# Side-chain variation at an antibody interface with GrpE

## The starting interface

The starting design is an antibody Fv set against strands and loops of the nucleotide exchange factor GrpE from Hyphomicrobiales. All structures and outcomes described here are model predictions, and none comes from experiment.

Target: MEGIELTDQIDEKTVDLAELASEFWKLLRNYDRVVDAAPENLKGGLIAQAKYGNRRLALILERHGMHIETFDGAPYSANLPVTAVNAEDVVGERDSVIEQTLEPAIIIGTTAIRTGRVFLRAEKSLE

Starting design: VH: QITLKESGPTLVKPTQTLTLTCTFSGFSIRTSWFSASWIRQPPGKALEWLALIFFGDRKTNNPSLKSRLTVTKDTSKNQVVLTMTNMDPVDTATYYCARLGVDTSGFYWGQGTLVTVSS VL: DIQMTQSPSSLSTSVGDRVTITCRASQGIENYLAWYQQKPGKAPKLLIYEASKLQSGVASRFSGSGSGTDFTFTISSLQPEDVATYFCQQYYSASLTFGQGTKLEIK

Backbone model:
């Protein structure tokens, strides 16, 4: 018995691609911070590279039926495919908002195959 | 309890634009992750997928119809809207909206609305 | 575009019989497959998701199996209320596709 069937490897490759996409997305988001800090005469080229990188990521994922979802500014709820890194800090608050997406969710077809990670902020403002 | 309801015209003339609205109850498309789909079924025929929209505004249209289809959402009204241009009698069908949530337990379907395209 | 080929297109059998319907995908879809029942004038009703998981409130005589490209739907003992058309549907791709359907009748 040579071990696990090849079909298990196909599923593992799908998971690996989703993980790689998440890691690349995080690099692109950090790259945006570097662009913001760059000298003004260099920003145009750096912005163009960031746009190219984001486009390439989206196109590669689309070939595999995948896309990325982010949640910045969304109201937090248990019905989002995310884990809050600071949920204990906002337990019991009436409202909370996703202040930042730390890791995106990865969707294949209509299924979330990788949950995102988010940082929450309690919202107490009048409306 | 999640429900979906399709609304819009039931009779459309050839060349006109069809606009259909799917209204969700029992969950909020502003706060719940979802995918929502428009699907049609000509009388006595197979189901045909038209378009899909996600929580994050990602959209996918059936390639055979893509230039005719626009799908949008209005989170304040809890609605997803389909627009289909240049209607033809072959587009006569029952139009459904359907929704899949985070739990991946399959689609929740509306009752459907019959749209007849004739002169 | 992932094509779903369903067979047979129609089936006539007796109450109590075992019914088997198959669905083949033009490429691997893992287990992202659903089975629906549709009665005339009604919306499709979800029976099976993830190829083999029974939806809540669905009778245990319905079952599904398979993965990759080849899928099977079974009714272990046909009941009169099971007269309907049955469809498979893949959701591995956001470009959703459906089988052509199988019309099930009782002799």
């Amino acid at each position: 018995m040579e071990g696990i069937e090849l079909t298990d490897q196909i599923d593992e490759k799908t998971v690996d691609l989703a993980e790689l996409a998440s890691e690349f997305w995080k690099l692109l988001r950090n790259y945006d911070r570097v662009v913001d800090a760059a000298p003004e005469n260099l920003k145009g080229g750096l912005i163009a590279q960031a746009k190219y990188g984001n486009r390439r990521l989206a196109l590669i994922l689309e070939r595999h039926g995948m896309h990325i979802e982010t949640f910045d500014g969304a109201p937090y709820s248990a019905n989002l495919p995310v884990t809050a890194v600071n949920a204990e800090d906002v337990v019991g608050e009436r409202d909370s908002v996703i202040e930042q997406t730390l890791e995106p969710a990865i969707i294949i077809g209509t299924t979330a195959i990788r949950t995102g990670r988010v940082f929450l902020r309690a919202e107490k403002s009048l409306e | 309890q999640i429900t979906l309801k399709e609304s819009g015209p039931t009779l459309v003339k050839p060349t006109q634009t069809l606009t259909l609205t799917c209204t969700f109850s029992g969950f909020s498309i502003r706060t719940s992750w979802f995918s929502a789909s428009w699907i049609r079924q000509p009388p006595g025929k197979a189901l045909e997928w038209l378009a899909l929209i996600f929580f994050g505004d990602r959209k996918t249209n059936n390639p055979s119809l893509k230039s005719r289809l626009t799908v949008t959402k209005d989170t304040s009204k809890n609605q997803v809207v389909l627009t289909m241009t240049n209607m033809d009698p072959v587009d006569t069908a029952t139009y459904y909206c359907a929704r899949l949530g985070v739990d991946t337990s399959g689609f929740y379907w509306g009752q459907g609305t019959l749209v007849t395209v004739s002169s | 575009d992932i094509q779903m080929t369903q067979s047979p297109s129609s089936l006539s059998t007796s109450v109590g019989d075992r019914v088997t319907i198959t669905c083949r995908a033009s490429q691997g879809i893992e287990n992202y497959l659903a089975w629906y029942q549709q009665k005339p004038g009604k919306a499709p009703k979800l029976l099976i998701y993830e190829a083999s998981k029974l939806q809540s409130g669905v009778a245990s005589r319905f079952s599904g199996s398979g993965s990759g490209t080849d899928f099977t739907f079974t009714i272990s003992s046909l009941q009169p209320e099971d007269v309907a058309t049955y469809f498979c549907q893949q959701y591995y791709s956001a470009s959703l596709t459906f089988g052509q359907g199988t019309k099930l009748e009782i002799k």

Binder residues carry the prefix H: or L: for the heavy or light chain, while target residues have none. Numbering is sequential along each chain and follows no antibody scheme.

In CDR-H1, H:Trp33 lies against Glu69, Leu80, Pro81 and Ile107. From CDR-H2, H:Phe54 meets His67 and Thr110, H:Phe55 rests on Phe71 and Leu80, and H:Arg58 forms a salt bridge with Glu62. The light chain approaches the stretch from Ile108 to Thr111 through L:Tyr32 and L:Tyr92.

## Around Thr110 and His67

H:S35V is predicted to improve binding and becomes the reference, the best design so far, on which the next mutant is built. Both serine and valine contact Thr110, but the branched, nonpolar valine probably fits the threonine methyl group better. The gain comes despite the loss of a hydrogen bond between H:Trp33 and Glu69.

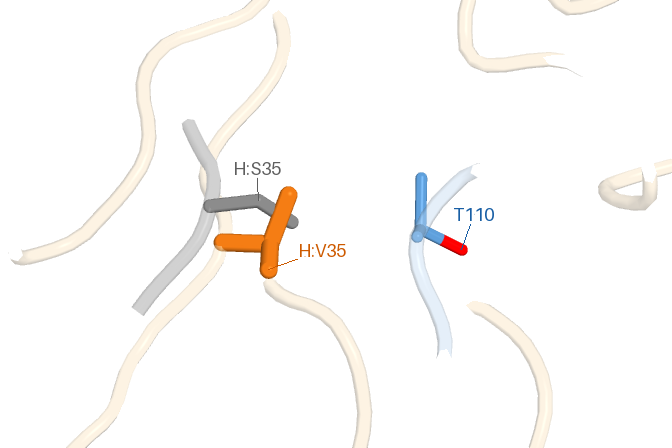
H:S35V beside Thr110, with the old side chain gray, the new one orange and the target blue. Only one of the repeated predictions is pictured each time, with dashes for its possible hydrogen bonds; the discussion ignores those that don't recur across predictions.

H:F54H is computed to be strongly unfavorable and is discarded. Phenylalanine lies against His67 and Thr110, whereas the histidine mutant cannot be placed reliably on the target. A smaller, more polar ring seems a poor substitute.

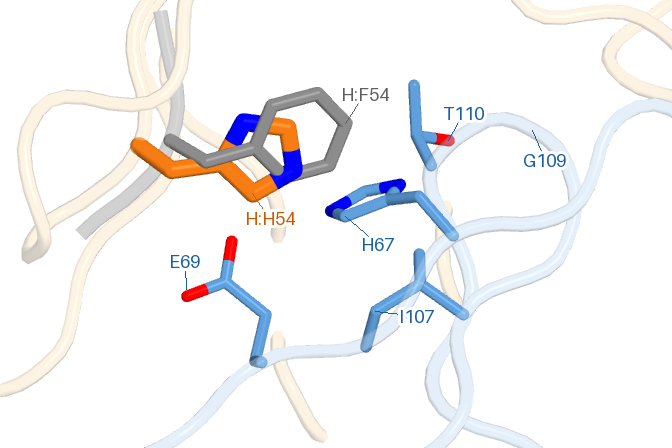
H:F54H laid onto the reference pose, with His67, Glu69, Ile107, Gly109 and Thr110.

H:F54R + H:R58Y is expected to hurt greatly, so the reference stands. The pair replaces both the phenyl ring and the arginine that reaches Glu62 and His67, and no dependable binding geometry emerges. The cost cannot be divided between the two edits.

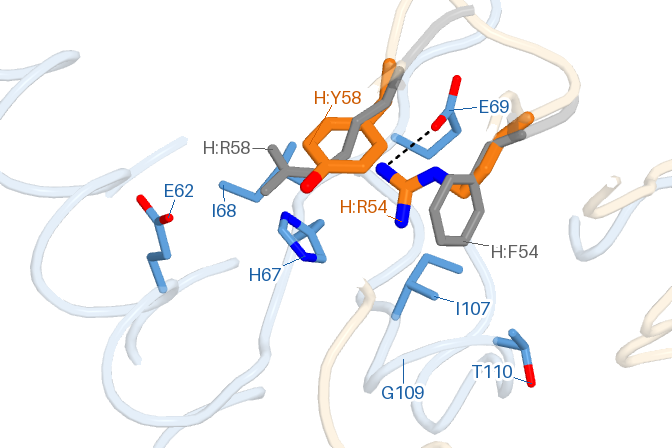
H:F54R + H:R58Y near target residues including Glu62, His67, Glu69 and Thr110.

H:F54S + L:E30L is predicted to be very harmful and is also dropped. Leucine removes a negative charge near Asp11, which could in principle ease repulsion, but serine gives up the ring covering His67 and Thr110. With the docking uncertain and two edits made together, the effect of L:E30L alone remains unknown.

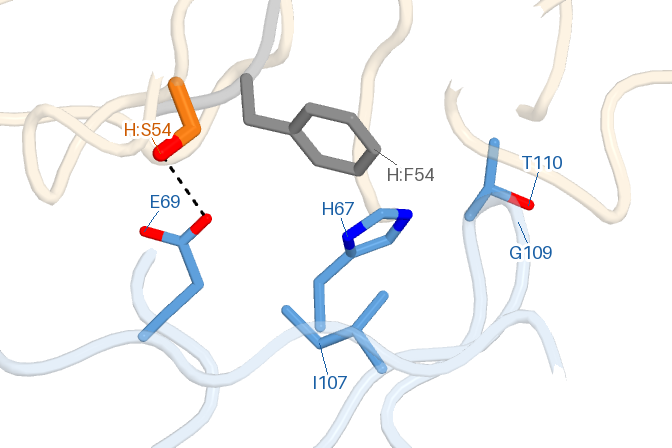
H:F54S with His67, Glu69, Ile107, Gly109 and Thr110.

L:Y32S is predicted to impair binding severely and is not kept. The tyrosine lies across Ile108 and Thr111, and without it the Fv finds no well-defined position. Serine retains a hydroxyl but presumably lacks the reach and nonpolar surface to cover this patch.

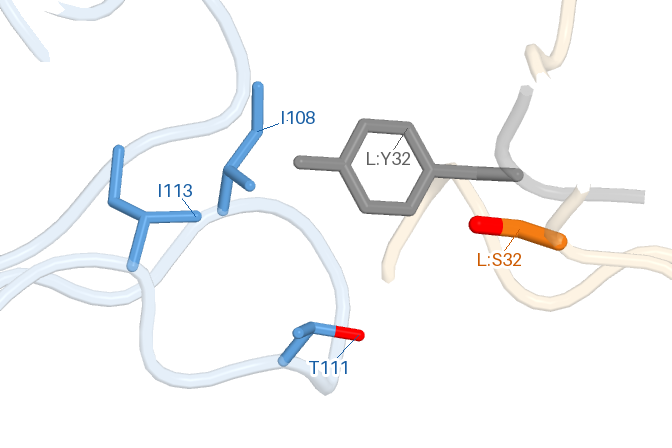
L:Y32S with Ile108, Thr111 and Ile113.

## The face met by CDR-H1 and CDR-H2

H:T31V is expected to hurt, leaving the reference unchanged. Valine preserves the contact with Pro75 and the backbone hydrogen bond to Ser77, and adds packing against that serine. Elsewhere, however, H:Trp33 loses touch with Phe71 and L:Ala94 with Gly109. Exchanging a hydroxyl for a methyl may subtly alter how the Fv sits.

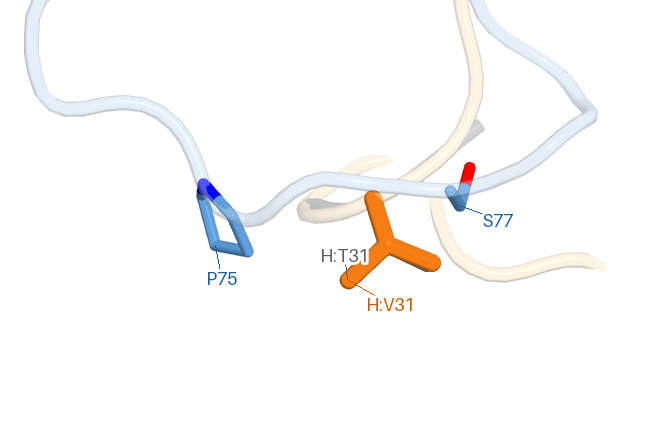
H:T31V beside Pro75 and Ser77.

H:F54L is computed to be highly unfavorable and is set aside. The binder shifts, so that leucine meets Phe119 instead of His67 and Thr110, while H:Trp33 loses Glu69, Ile107 and its backbone hydrogen bond with Asn79. Hydrophobicity alone thus appears insufficient. Taken with the histidine mutant, this suggests that the site needs a ring that is both flat and nonpolar.

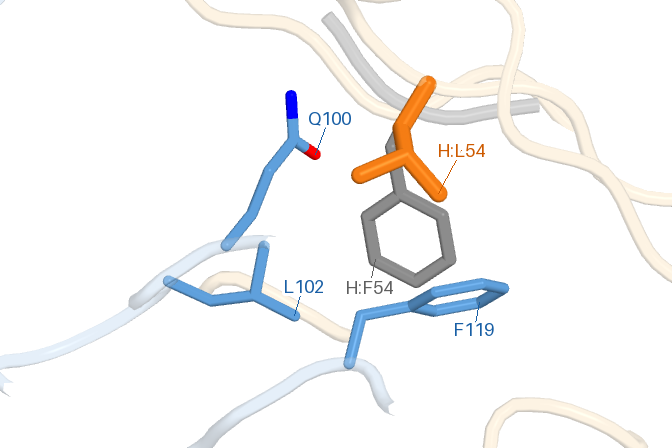
H:F54L with Gln100, Leu102 and Phe119, the old binder laid onto the new pose.

H:W33L is predicted to be very harmful, and tryptophan stays. In the reference it spans Glu69, Phe71, Leu80, Pro81 and Ile107 while its backbone pairs with that of Asn79. The leucine mutant yields no trustworthy placement, plausibly because a compact side chain cannot bridge so broad a surface.

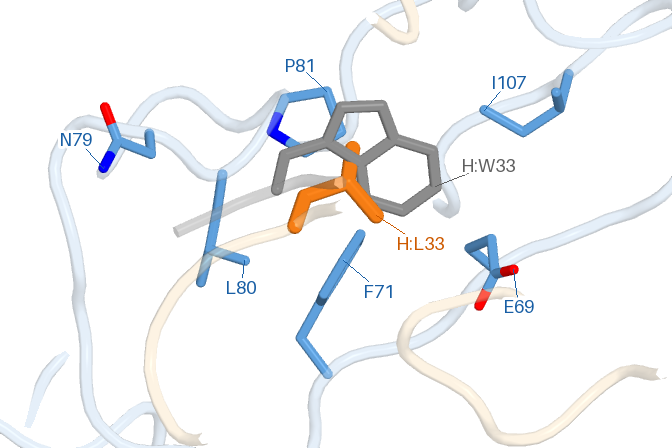
H:W33L among Glu69, Phe71, Asn79, Leu80, Pro81 and Ile107.

H:I29L + H:G56S is expected to help, and both edits join H:S35V in the new reference. Glycine offers Glu69 only a backbone hydrogen bond, whereas serine both hydrogen-bonds to it and fits against it. H:Trp33 regains its bond to Glu69, H:Phe54 also reaches that glutamate, and H:Val102 meets Asn79. In exchange, H:Trp33 loses Phe71, and H:Phe54 and H:Leu100 ease away from Thr110. Neither side chain at H:29 touches the target steadily, so serine is the likelier contributor, although no mutant isolates it.

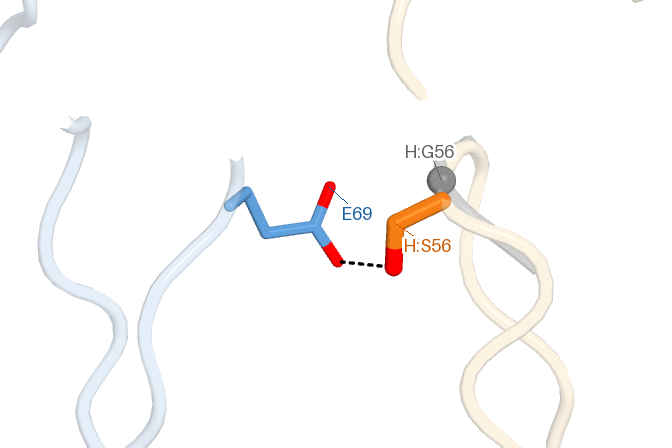
H:G56S beside Glu69.

H:R58A is predicted to impair binding greatly and is not carried forward. Alanine forfeits the Glu62 salt bridge and the close contact with His67, merely grazing His67 and Glu69. New contacts, including H:Leu52 with Thr110 and H:Phe54 with Ile107, do not compensate. Arginine's length, its charge or both probably matter.

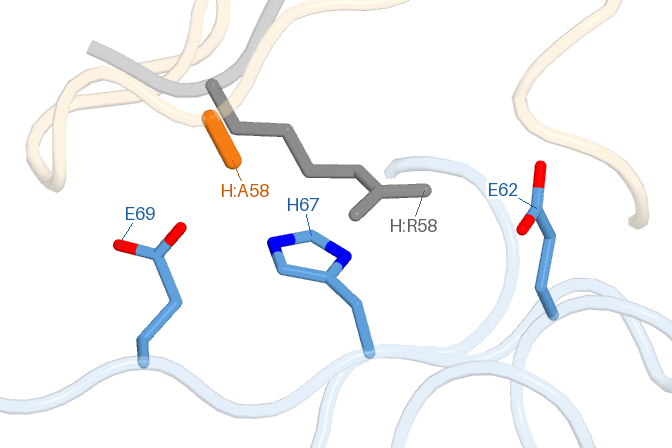
H:R58A with Glu62, His67 and Glu69.

## Along the loop from Pro75 to Pro81

H:R30Y is predicted to be harmless but offers no advantage, so the reference keeps arginine. Either residue leans on Pro75, suggesting that this contact depends more on side-chain surface than on charge. A backbone hydrogen bond between L:Tyr91 and Thr110 disappears without evident cost.

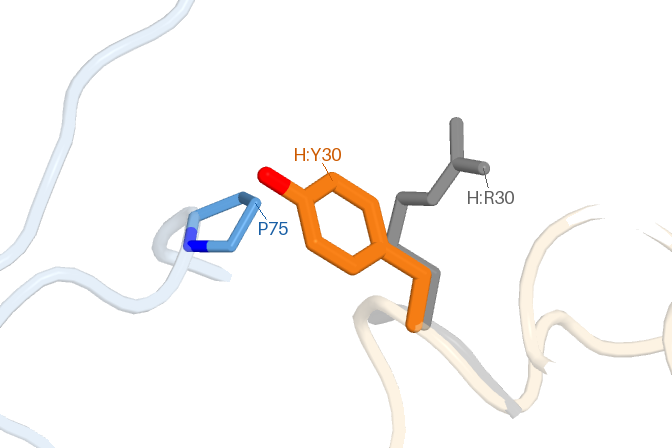
H:R30Y beside Pro75.

H:W33F + L:Y91Q is computed to be strongly unfavorable and is rejected. Phenylalanine still meets Glu69, Leu80 and Pro81 and keeps the backbone bond with Asn79. It no longer reaches Ile107, however, and lacks the indole NH that can donate a hydrogen bond to Glu69. H:Ser56 also loses its packing on that glutamate. In the light chain, glutamine only brushes Ile108, Gly109 and Thr110, where tyrosine makes a backbone bond. Either edit, or both, could be responsible.

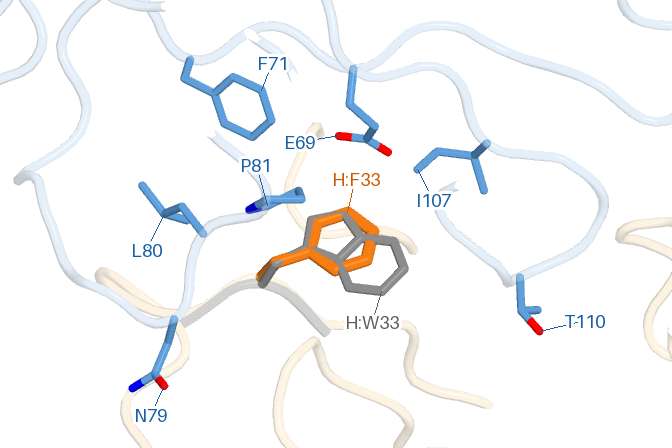
H:W33F among target residues including Glu69, Asn79, Leu80, Pro81 and Ile107.

H:S32T + H:W33M is expected to hurt badly, and neither edit is retained. The model cannot settle on an arrangement for this complex. Because H:Ser32 only skims Asn79 and Leu80, trading the broad, rigid indole for flexible methionine is the more plausible cause, though threonine is not tested alone.

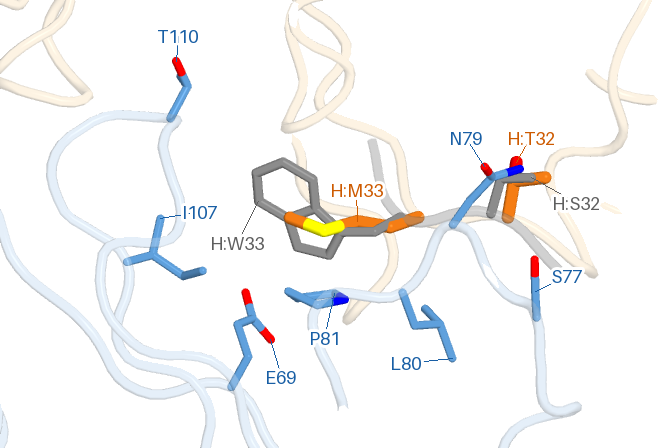
H:S32T + H:W33M near target residues including Glu69, Ser77, Asn79, Leu80 and Ile107.

H:S32G is computed to be neutral, and the reference stays as it is. Glycine, like serine, makes only glancing contact with Asn79 and Leu80, and now with Ser77 too. The serine side chain seems to contribute little, and the backbone bond from L:Tyr91 to Thr110 again appears dispensable.

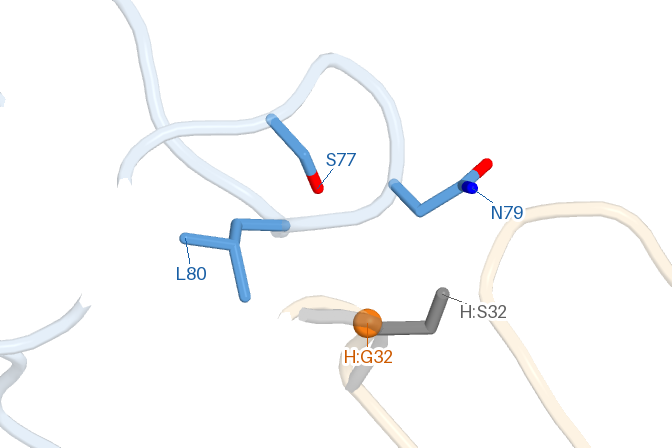
H:S32G with Ser77, Asn79 and Leu80.

## CDR-H3 beside Thr110

H:L100S is predicted to be helpful and enters the reference. Leucine by now scarcely reaches Thr110, and the same holds for serine. The contact gained lies elsewhere, between L:Tyr32 and Ile113. A smaller residue might let neighboring loops settle differently, but the local contacts do not explain the improvement.

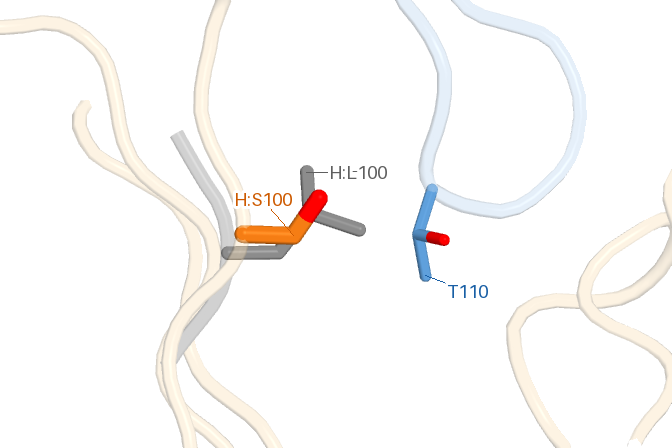
H:L100S beside Thr110.

## The interface as a whole

The best design overall carries H:I29L + H:S35V + H:G56S + H:L100S. It is predicted to bind far better than the starting design, and its interface is modelled with confidence.

Final design: VH: QITLKESGPTLVKPTQTLTLTCTFSGFSLRTSWFVASWIRQPPGKALEWLALIFFSDRKTNNPSLKSRLTVTKDTSKNQVVLTMTNMDPVDTATYYCARSGVDTSGFYWGQGTLVTVSS VL: DIQMTQSPSSLSTSVGDRVTITCRASQGIENYLAWYQQKPGKAPKLLIYEASKLQSGVASRFSGSGSGTDFTFTISSLQPEDVATYFCQQYYSASLTFGQGTKLEIK

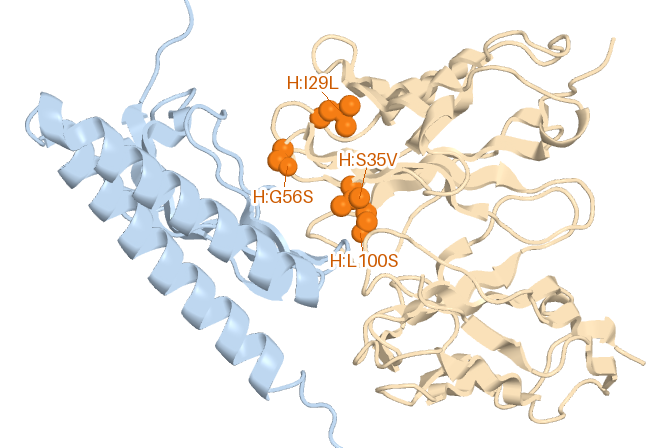
The final complex, with the target pale blue, the binder pale orange and side chains that differ from the start as orange spheres.

The predictions favor an aromatic core: H:Trp33 spanning Glu69 and the nonpolar surface around Leu80, H:Phe54 against His67 and Thr110, and L:Tyr32 over Ile108, Thr111 and Ile113. They also favor the long side chain of H:Arg58, which still contacts His67 in the final model, although its salt bridge is absent there. H:Phe55 and L:Tyr92 add aromatic contacts whose importance is untested.

Around this core, modest side chains are preferred: nonpolar valine at H:35, serine at H:100, and a hydrogen-bonding serine at H:56, the last assessed only alongside H:Leu29. Tyrosine is tolerated at H:30 and glycine at H:32, while H:31 fares better with threonine than with valine. Above all, the predictions argue against shortening H:Arg58 or replacing the core aromatics with smaller, more polar or more flexible residues.